Shaping a minibinder against a collectin-46-like protein

The starting design was an 86-residue minibinder that lay against the collectin-46-like protein of Saccoglossus kowalevskii, holding it with a loop, a short strand and two helices. All structures and outcomes described here were computed predictions, untested by experiment.

Target sequence: MTWEDAKAACESFSWKLAEIRSQAQQDAVKAILPAGNNHYWIGVKDVVGDNKNYEYATGGSVIYTDWSSNEPNNYKGTAEDCVELRGDHDYEWNDVPCSNKMAAVCEFK

Starting binder sequence: FSKNNFLDENGEPLMPVPESGSGEEAQKEILQNLKDAIKRAKMPFSDEDIDEAYLEKSGGRKLSPKEFGNVVREIAKEVYEILESQ

Structure prediction before any mutation:
Amino acid sequence: MTWEDAKAACESFSWKLAEIRSQAQQDAVKAILPAGNNHYWIGVKDVVGDNKNYEYATGGSVIYTDWSSNEPNNYKGTAEDCVELRGDHDYEWNDVPCSNKMAAVCEFK
Amino acid sequence: FSKNNFLDENGEPLMPVPESGSGEEAQKEILQNLKDAIKRAKMPFSDEDIDEAYLEKSGGRKLSPKEFGNVVREIAKEVYEILESQ
């Protein structure tokens, strides 16, 4: 699933992409995910493409983050606008192209 | 659920969803993920408890994604309520 497909899949269940707003929520997500090098979309996106200003899929500015080392990097002008949890970095956040295909974490709405 | 690594800050379950999306295969995987998360958290519910709850709520029917999502929400609420009573 692309990021948009993952958003649509969560919504098809009457859920939404997970919106992680605290360390407690980040810890909760990590506890339910299987060990290993797995990748999951969350409901966080760089809406203007500046690699600085991230918003939740449902709106509102992101304040809490758990970026992996060197992420988000200061590359300008490209294509890594959506946020994943990556299992090989303890499910820390990573920005990647929204066209990448992976599983997702949903939450109830 | 103060000790539940399964729920978000609002007490709502977090649900891993596979790459296959929202169809019947994805629904089976989501239920298995729920069972596995319950075991990792050492909650007092067997796989059979979850299967019985699912059968009761689904009526043994093939569910649309929306129906499935509602059934899973109801199961999660019952798990939460039982844990709160302990």

The binder's strand paired with a target strand through backbone hydrogen bonds, Met15 with target Cys106 and Val17 with target Ala104. Just before the strand, binder Leu14 rested in a largely hydrophobic patch formed by target Ala28, Val29, Ile32, Val105 and Glu107. The binder's first helix reached target Phe13, Trp15 and Ile32, while its third helix ran across the target's aromatic Phe13, Trp15 and Phe108. Each mutant was compared with the reference, the best design so far, and its substitutions were carried forward only if it ranked higher.

Basically, Ala37→Met pushed predicted binding neither up nor down. In the binder's first helix, alanine already lay against target Ile32, and methionine did the same. The longer side chain found no additional partner.

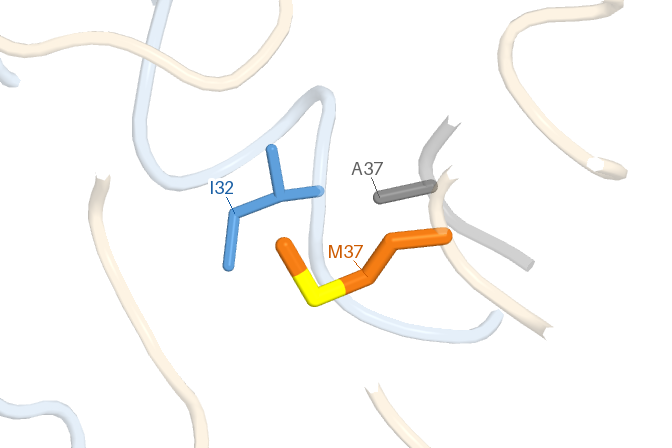
Ala37→Met near target Ile32, with the old side chain in gray, the new one in orange and the target in blue. Dashes in these pictures mark polar contacts in a single prediction; the discussion ignores those that don't recur across predictions.

The effect of Pro65→Arg on predicted binding was neutral. From the third helix, arginine leaned on target Ser12 and Phe13 as proline had. Binder Lys66 lost a backbone hydrogen bond to target Ser12, and binder Leu14 lost contact with target Ile32, without evident cost.

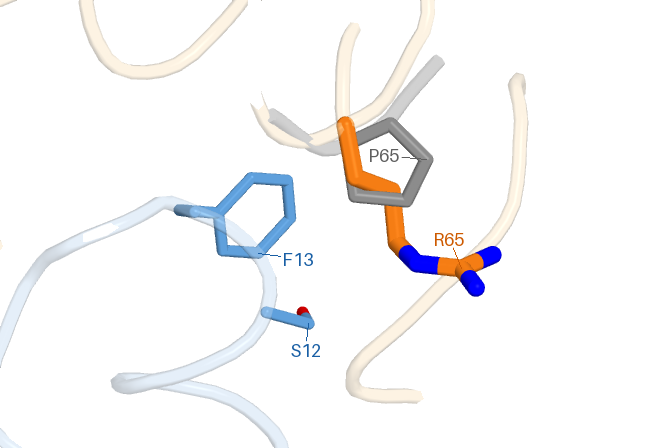
Pro65→Arg beside target Ser12 and Phe13.

For the Glu9→Lys mutant, computed affinity stayed level with the reference. Glutamate in this binder loop had rested on target Gln25, whereas lysine found no lasting partner. That a charge reversal was tolerated suggested that the position contributed little in this pose.

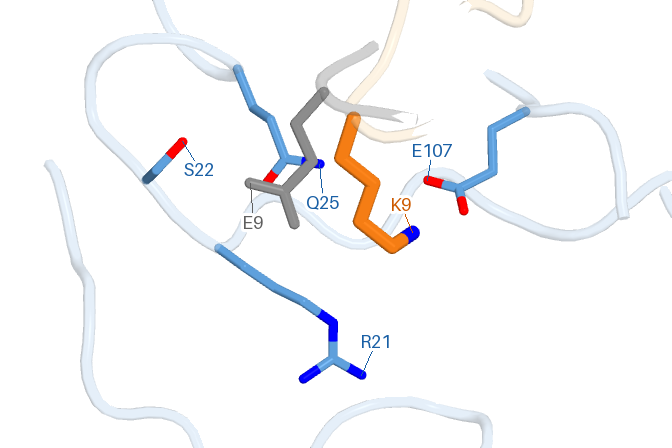
Glu9→Lys with target Arg21, Ser22, Gln25 and Glu107.

With Leu14→Ile and Arg40→Thr in place, modelled binding stayed level. Isoleucine kept the loop's contacts with target Val29, Ile32 and Glu107 but gave up Ala28 and Val105. In the first helix, the short threonine lost arginine's hydrogen bond to the backbone of target Ile32 and only grazed Ala31. Binder Glu19 gained a contact with target Lys101, but the contacts did not clearly explain why the losses were tolerated.

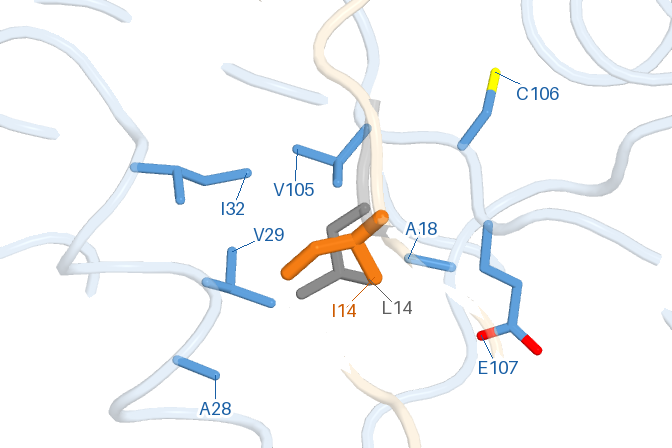
Leu14→Ile among target residues including Ala28, Val29, Ile32, Val105 and Glu107.

Val72→Ile was predicted to be a wash. Valine in the third helix sat on target Trp15, and isoleucine, one carbon larger, reached target Phe108 as well. An added hydrophobic contact was therefore no guarantee of a better design.

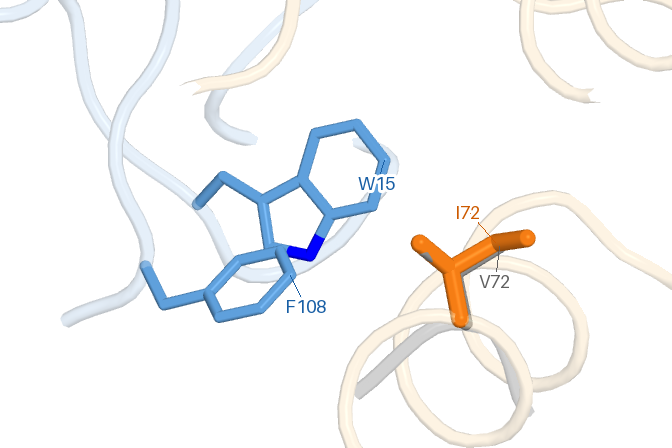
Val72→Ile beside target Trp15 and Phe108.

Basically, Pro65→Gly left predicted binding where it was. Without the proline ring, this position only brushed target Ser12 and Phe13, and binder Ser22 also came away from target Phe13. Since proline, arginine and glycine fared alike, the side chain here appeared to matter little.

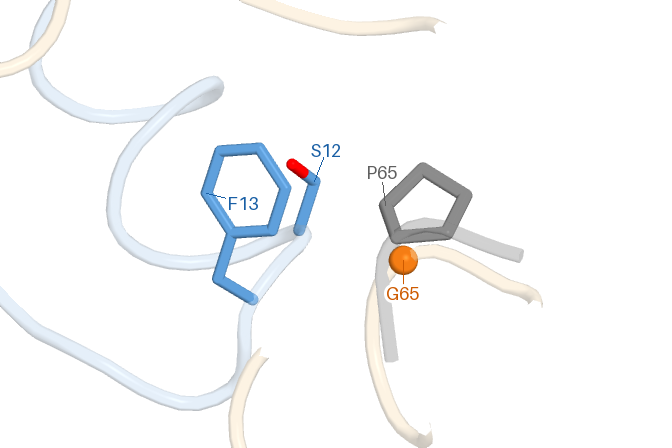
Pro65→Gly beside target Ser12 and Phe13.

The effect of Leu7→Val on computed binding was neutral. Both side chains merely skimmed target Ala28 from the binder's loop, so shortening this one probably sacrificed little. Binder Leu14 lost its contact with target Ile32. The starting design remained the reference.

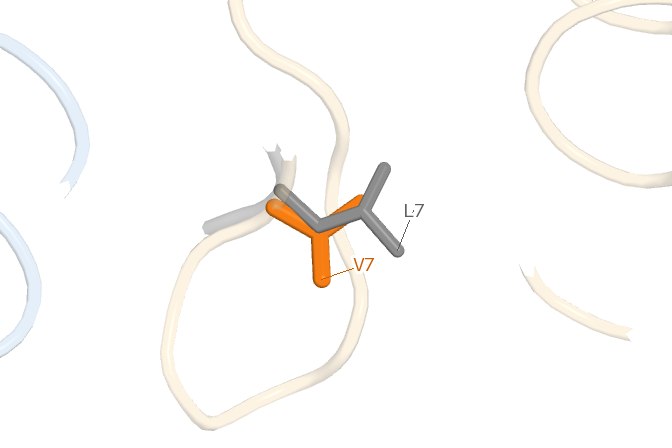
Leu7→Val, with no target residue near enough to be drawn.

For the mutant combining Leu14→Ile and Glu19→Val, predicted affinity rose relative to the reference. Glu19, in the binder's strand, had touched target Met102 and Ala103 and hydrogen-bonded to the Met102 backbone. The pose now shifted, and Val19 lay against target Cys106 and formed the backbone hydrogen bond with target Ala104 that had belonged to binder Val17. Ile14 left the hydrophobic patch and only grazed target Gln25, while binder Pro16 gained a contact with target Val29.

The strand had apparently slid along its partner by two residues, perhaps because valine suits both strand geometry and a nonpolar surface. Binder Phe1 and Asn5 gained contacts with target Ala31 and Ala24, respectively, and binder Asp8 escaped the like charge of target Glu107, although binder Glu9 left target Gln25 and binder Met15 left target Trp15. Neither substitution was tried alone, so the credit belonged to the pair. Both were carried forward.

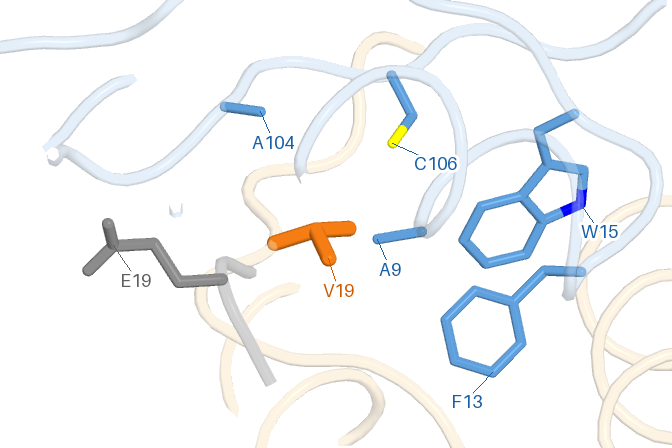
Glu19→Val with target Ala9, Phe13, Trp15, Ala104 and Cys106, the old binder laid onto the new pose.

With Arg73→Met in place, expected binding stayed level with the new reference. Arginine in the third helix had lain on target Phe108 and hydrogen-bonded to the backbone of target Lys109. Methionine preserved only the packing, which suggested that the hydrogen bond was dispensable. Binder Phe1 also lost touch with target Ala31.

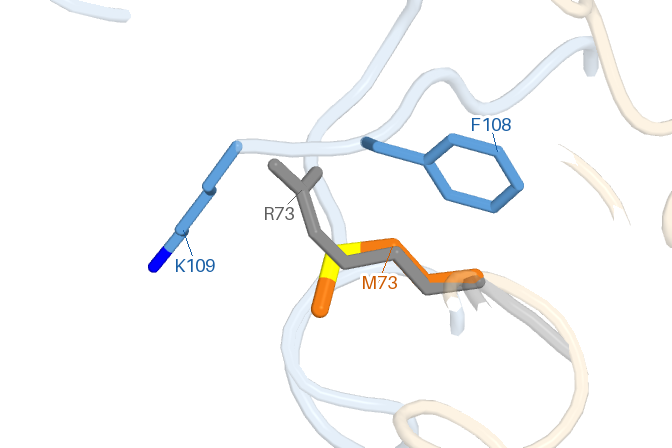
Arg73→Met beside target Phe108 and Lys109.

Ser20→Glu together with Val72→Asn was, by prediction, likely a wash. Binder loop position 20 remained at the fringe of target Met1 and Ala103. Val72 touched both target Trp15 and Phe108 in this pose, and the polar but similarly sized asparagine kept both contacts. Target Trp15 gained binder Phe68 as a neighbour and lost binder Val17, changes that may have balanced out.

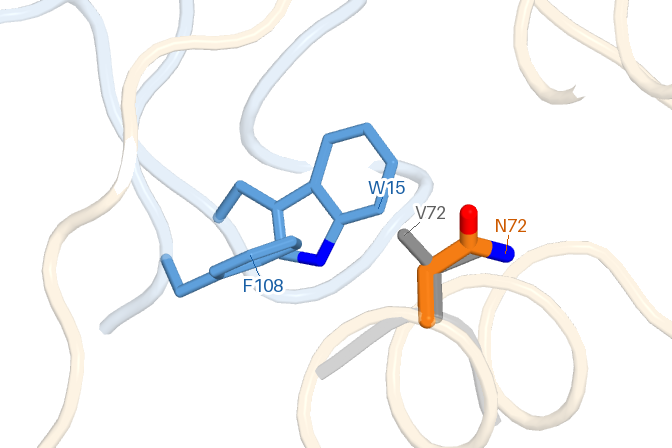
Val72→Asn beside target Trp15 and Phe108.

Basically, Lys66→Arg moved modelled binding nowhere. In the reference, this third-helix lysine made only glancing contact with target Ser12, Phe13 and Ser14. Arginine formed a hydrogen bond to target Ser14, but such bonds at the edge of an interface compete with water and may yield little.

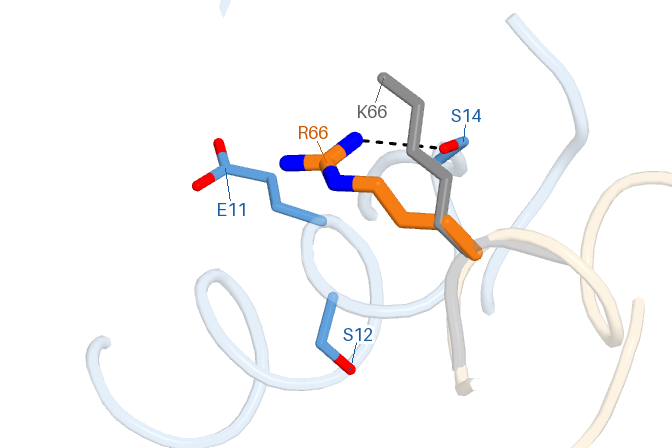
Lys66→Arg with target Glu11, Ser12 and Ser14.

The effect of Lys66→Thr on predicted binding was neutral. Threonine brushed the same target residues as lysine. Taken with the arginine mutant, this implied that neither length nor positive charge was needed here.

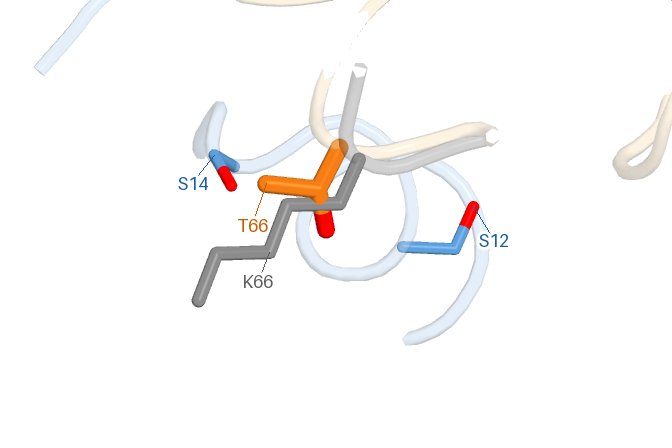
Lys66→Thr with target Ser12 and Ser14.

For the Arg73→Tyr mutant, computed affinity stayed level with the reference. Tyrosine lay against target Phe108 without the hydrogen bond to target Lys109, and binder Phe1 again lost target Ala31. An aromatic ring seemed to cover this spot no better than the flexible chains of arginine or methionine.

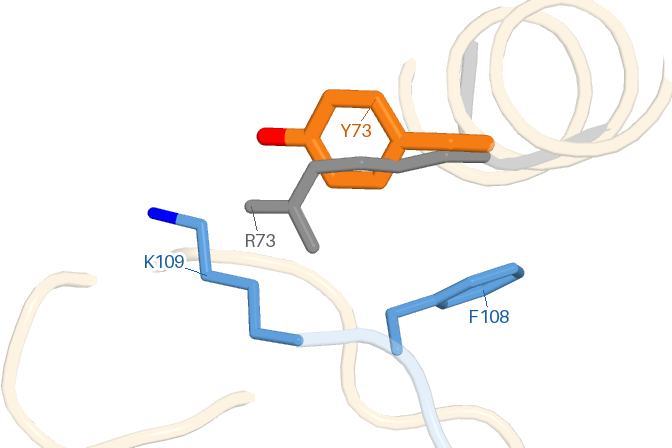
Arg73→Tyr beside target Phe108 and Lys109.

With Pro13→Phe in place, predicted binding rose. Proline in the binder's loop had scarcely reached target Phe108, whereas phenylalanine settled against both Phe108 and Lys109. Salt bridges also appeared between binder Asp8 and target Lys109 and between binder Glu9 and target Arg21, while binder Asn5 left target Ala24. The larger ring probably buried more surface, and removing proline's backbone constraint may have let the loop pair its charges. This mutant became the reference.

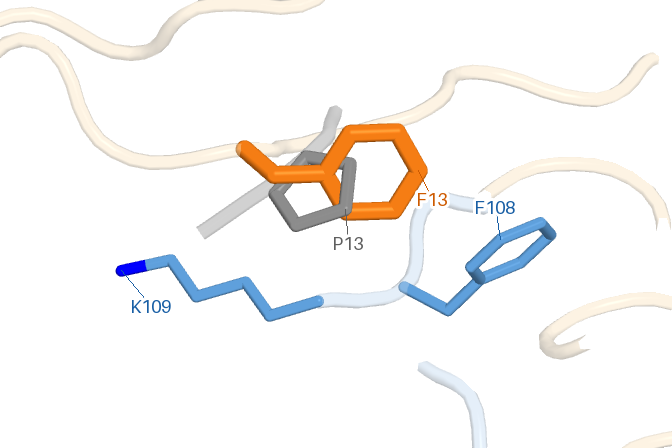
Binder Pro13→Phe beside target Phe108 and Lys109.

Phe1→Met was predicted to be a setback. The phenylalanine at the binder's amino terminus had covered target Ala31 and Ile32, but methionine made no stable contact, and the pose shifted. Binder Asp8 lost its salt bridge, hydrogen-bonded to target Gln25 instead and came close to the negative Glu107. Binder Asn5 and Glu9 lost their packing against target Ala28 and Arg21, respectively. The ring may have served to pin the end of the loop to the target's helix, and Phe1 was retained.

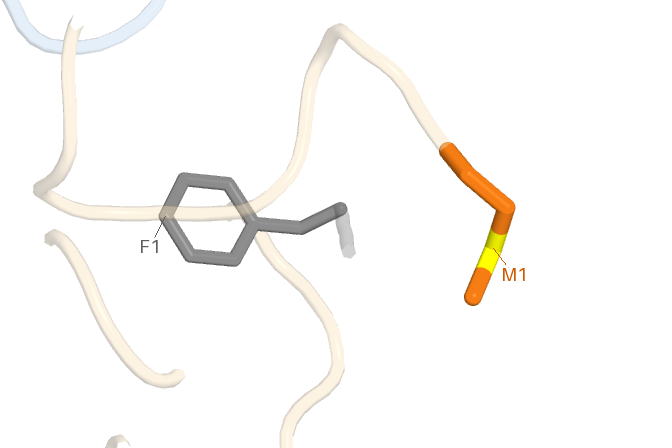
Binder Phe1→Met, the old binder laid onto the new pose, with no target residue near enough to be drawn.

Basically, Ala37→Ile pushed computed binding in neither direction. Like alanine and methionine, isoleucine simply rested on target Ile32. The pose shifted, however, and binder Asn5, Asp8 and Glu9 underwent the same contact changes as in the Phe1→Met mutant. That rearrangement alone therefore seemed insufficient to explain the earlier setback, which pointed toward the loss of the terminal ring itself.

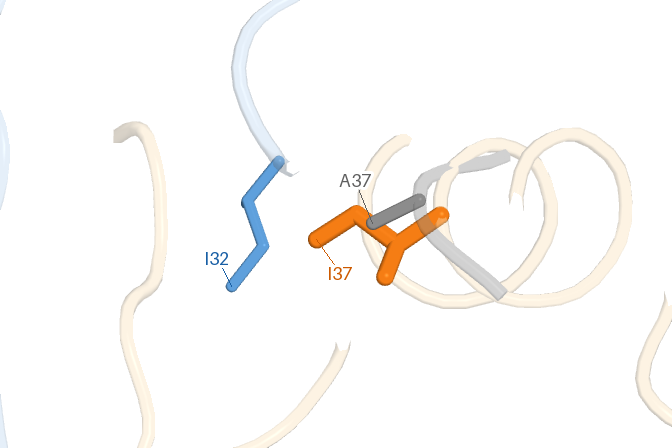
Ala37→Ile near target Ile32.

The effect of Pro16→Phe on predicted binding was positive. Proline in the binder's strand had touched only target Val29 and Ile32. Phenylalanine kept these and extended to target Ala18, Gln25, Ala28, Val105 and Glu107, taking over the patch that binder Leu14 had occupied at the start. A large ring probably filled space that proline had left open, and phenylalanine also suits a strand backbone better. Binder Asp8 added packing against target Lys109, while binder Phe1 lost target Ala31. The substitution was kept.

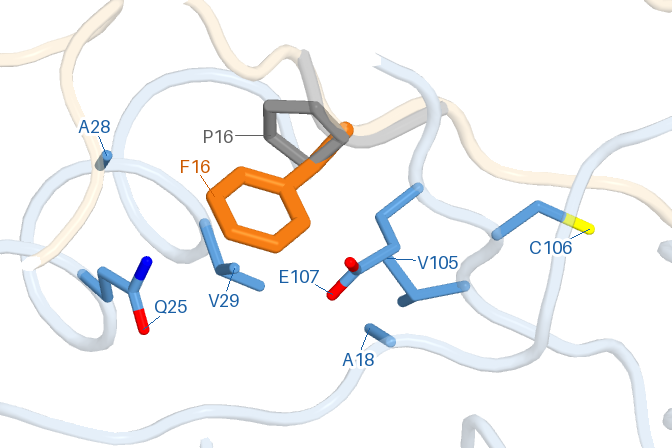
Pro16→Phe among target Ala18, Gln25, Ala28, Val29, Val105, Cys106 and Glu107.

The best design overall carried Pro13→Phe, Leu14→Ile, Pro16→Phe and Glu19→Val. It ranked far above the starting design, and its interface was predicted with confidence.

Final binder sequence: FSKNNFLDENGEFIMFVPVSGSGEEAQKEILQNLKDAIKRAKMPFSDEDIDEAYLEKSGGRKLSPKEFGNVVREIAKEVYEILESQ

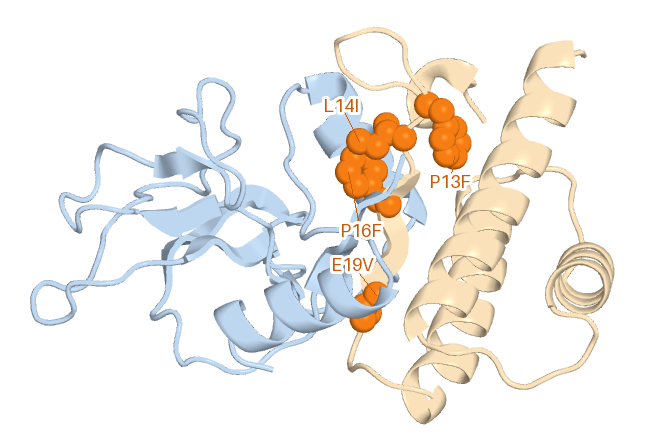
The final complex, with the target in pale blue, the binder in pale orange and the side chains that differ from the start as orange spheres.

Against this target, the predictions favored a paired strand with well-fitted hydrophobic side chains. Binder Met15, Val17 and Val19 made backbone hydrogen bonds with target Phe108, Cys106 and Ala104, respectively, an arrangement that appeared to arise when Ile14 and Val19 came in together. They favored a large aromatic residue at binder position 16, filling the patch around target Val29, Ile32 and Val105, and another at position 13, against target Phe108 and Lys109. The acidic binder residues Asp8 and Glu9 complemented target Lys109 and Arg21, although the worth of those salt bridges was never isolated.

The helices completed the interface, with binder Ile30, Phe68, Val72, Arg73 and Ala76 covering the target's aromatic residues, yet nothing tried at binder positions 37, 65, 66, 72 or 73 brought a gain. The predictions argued against keeping proline at binder positions 13 and 16 once the strand had shifted, and against replacing Phe1 with methionine, although Phe1 was no longer a steady contact in the final complex. They gave more reason to fill the hydrophobic surface beside the paired strand than to add a lone contact or hydrogen bond from the helices.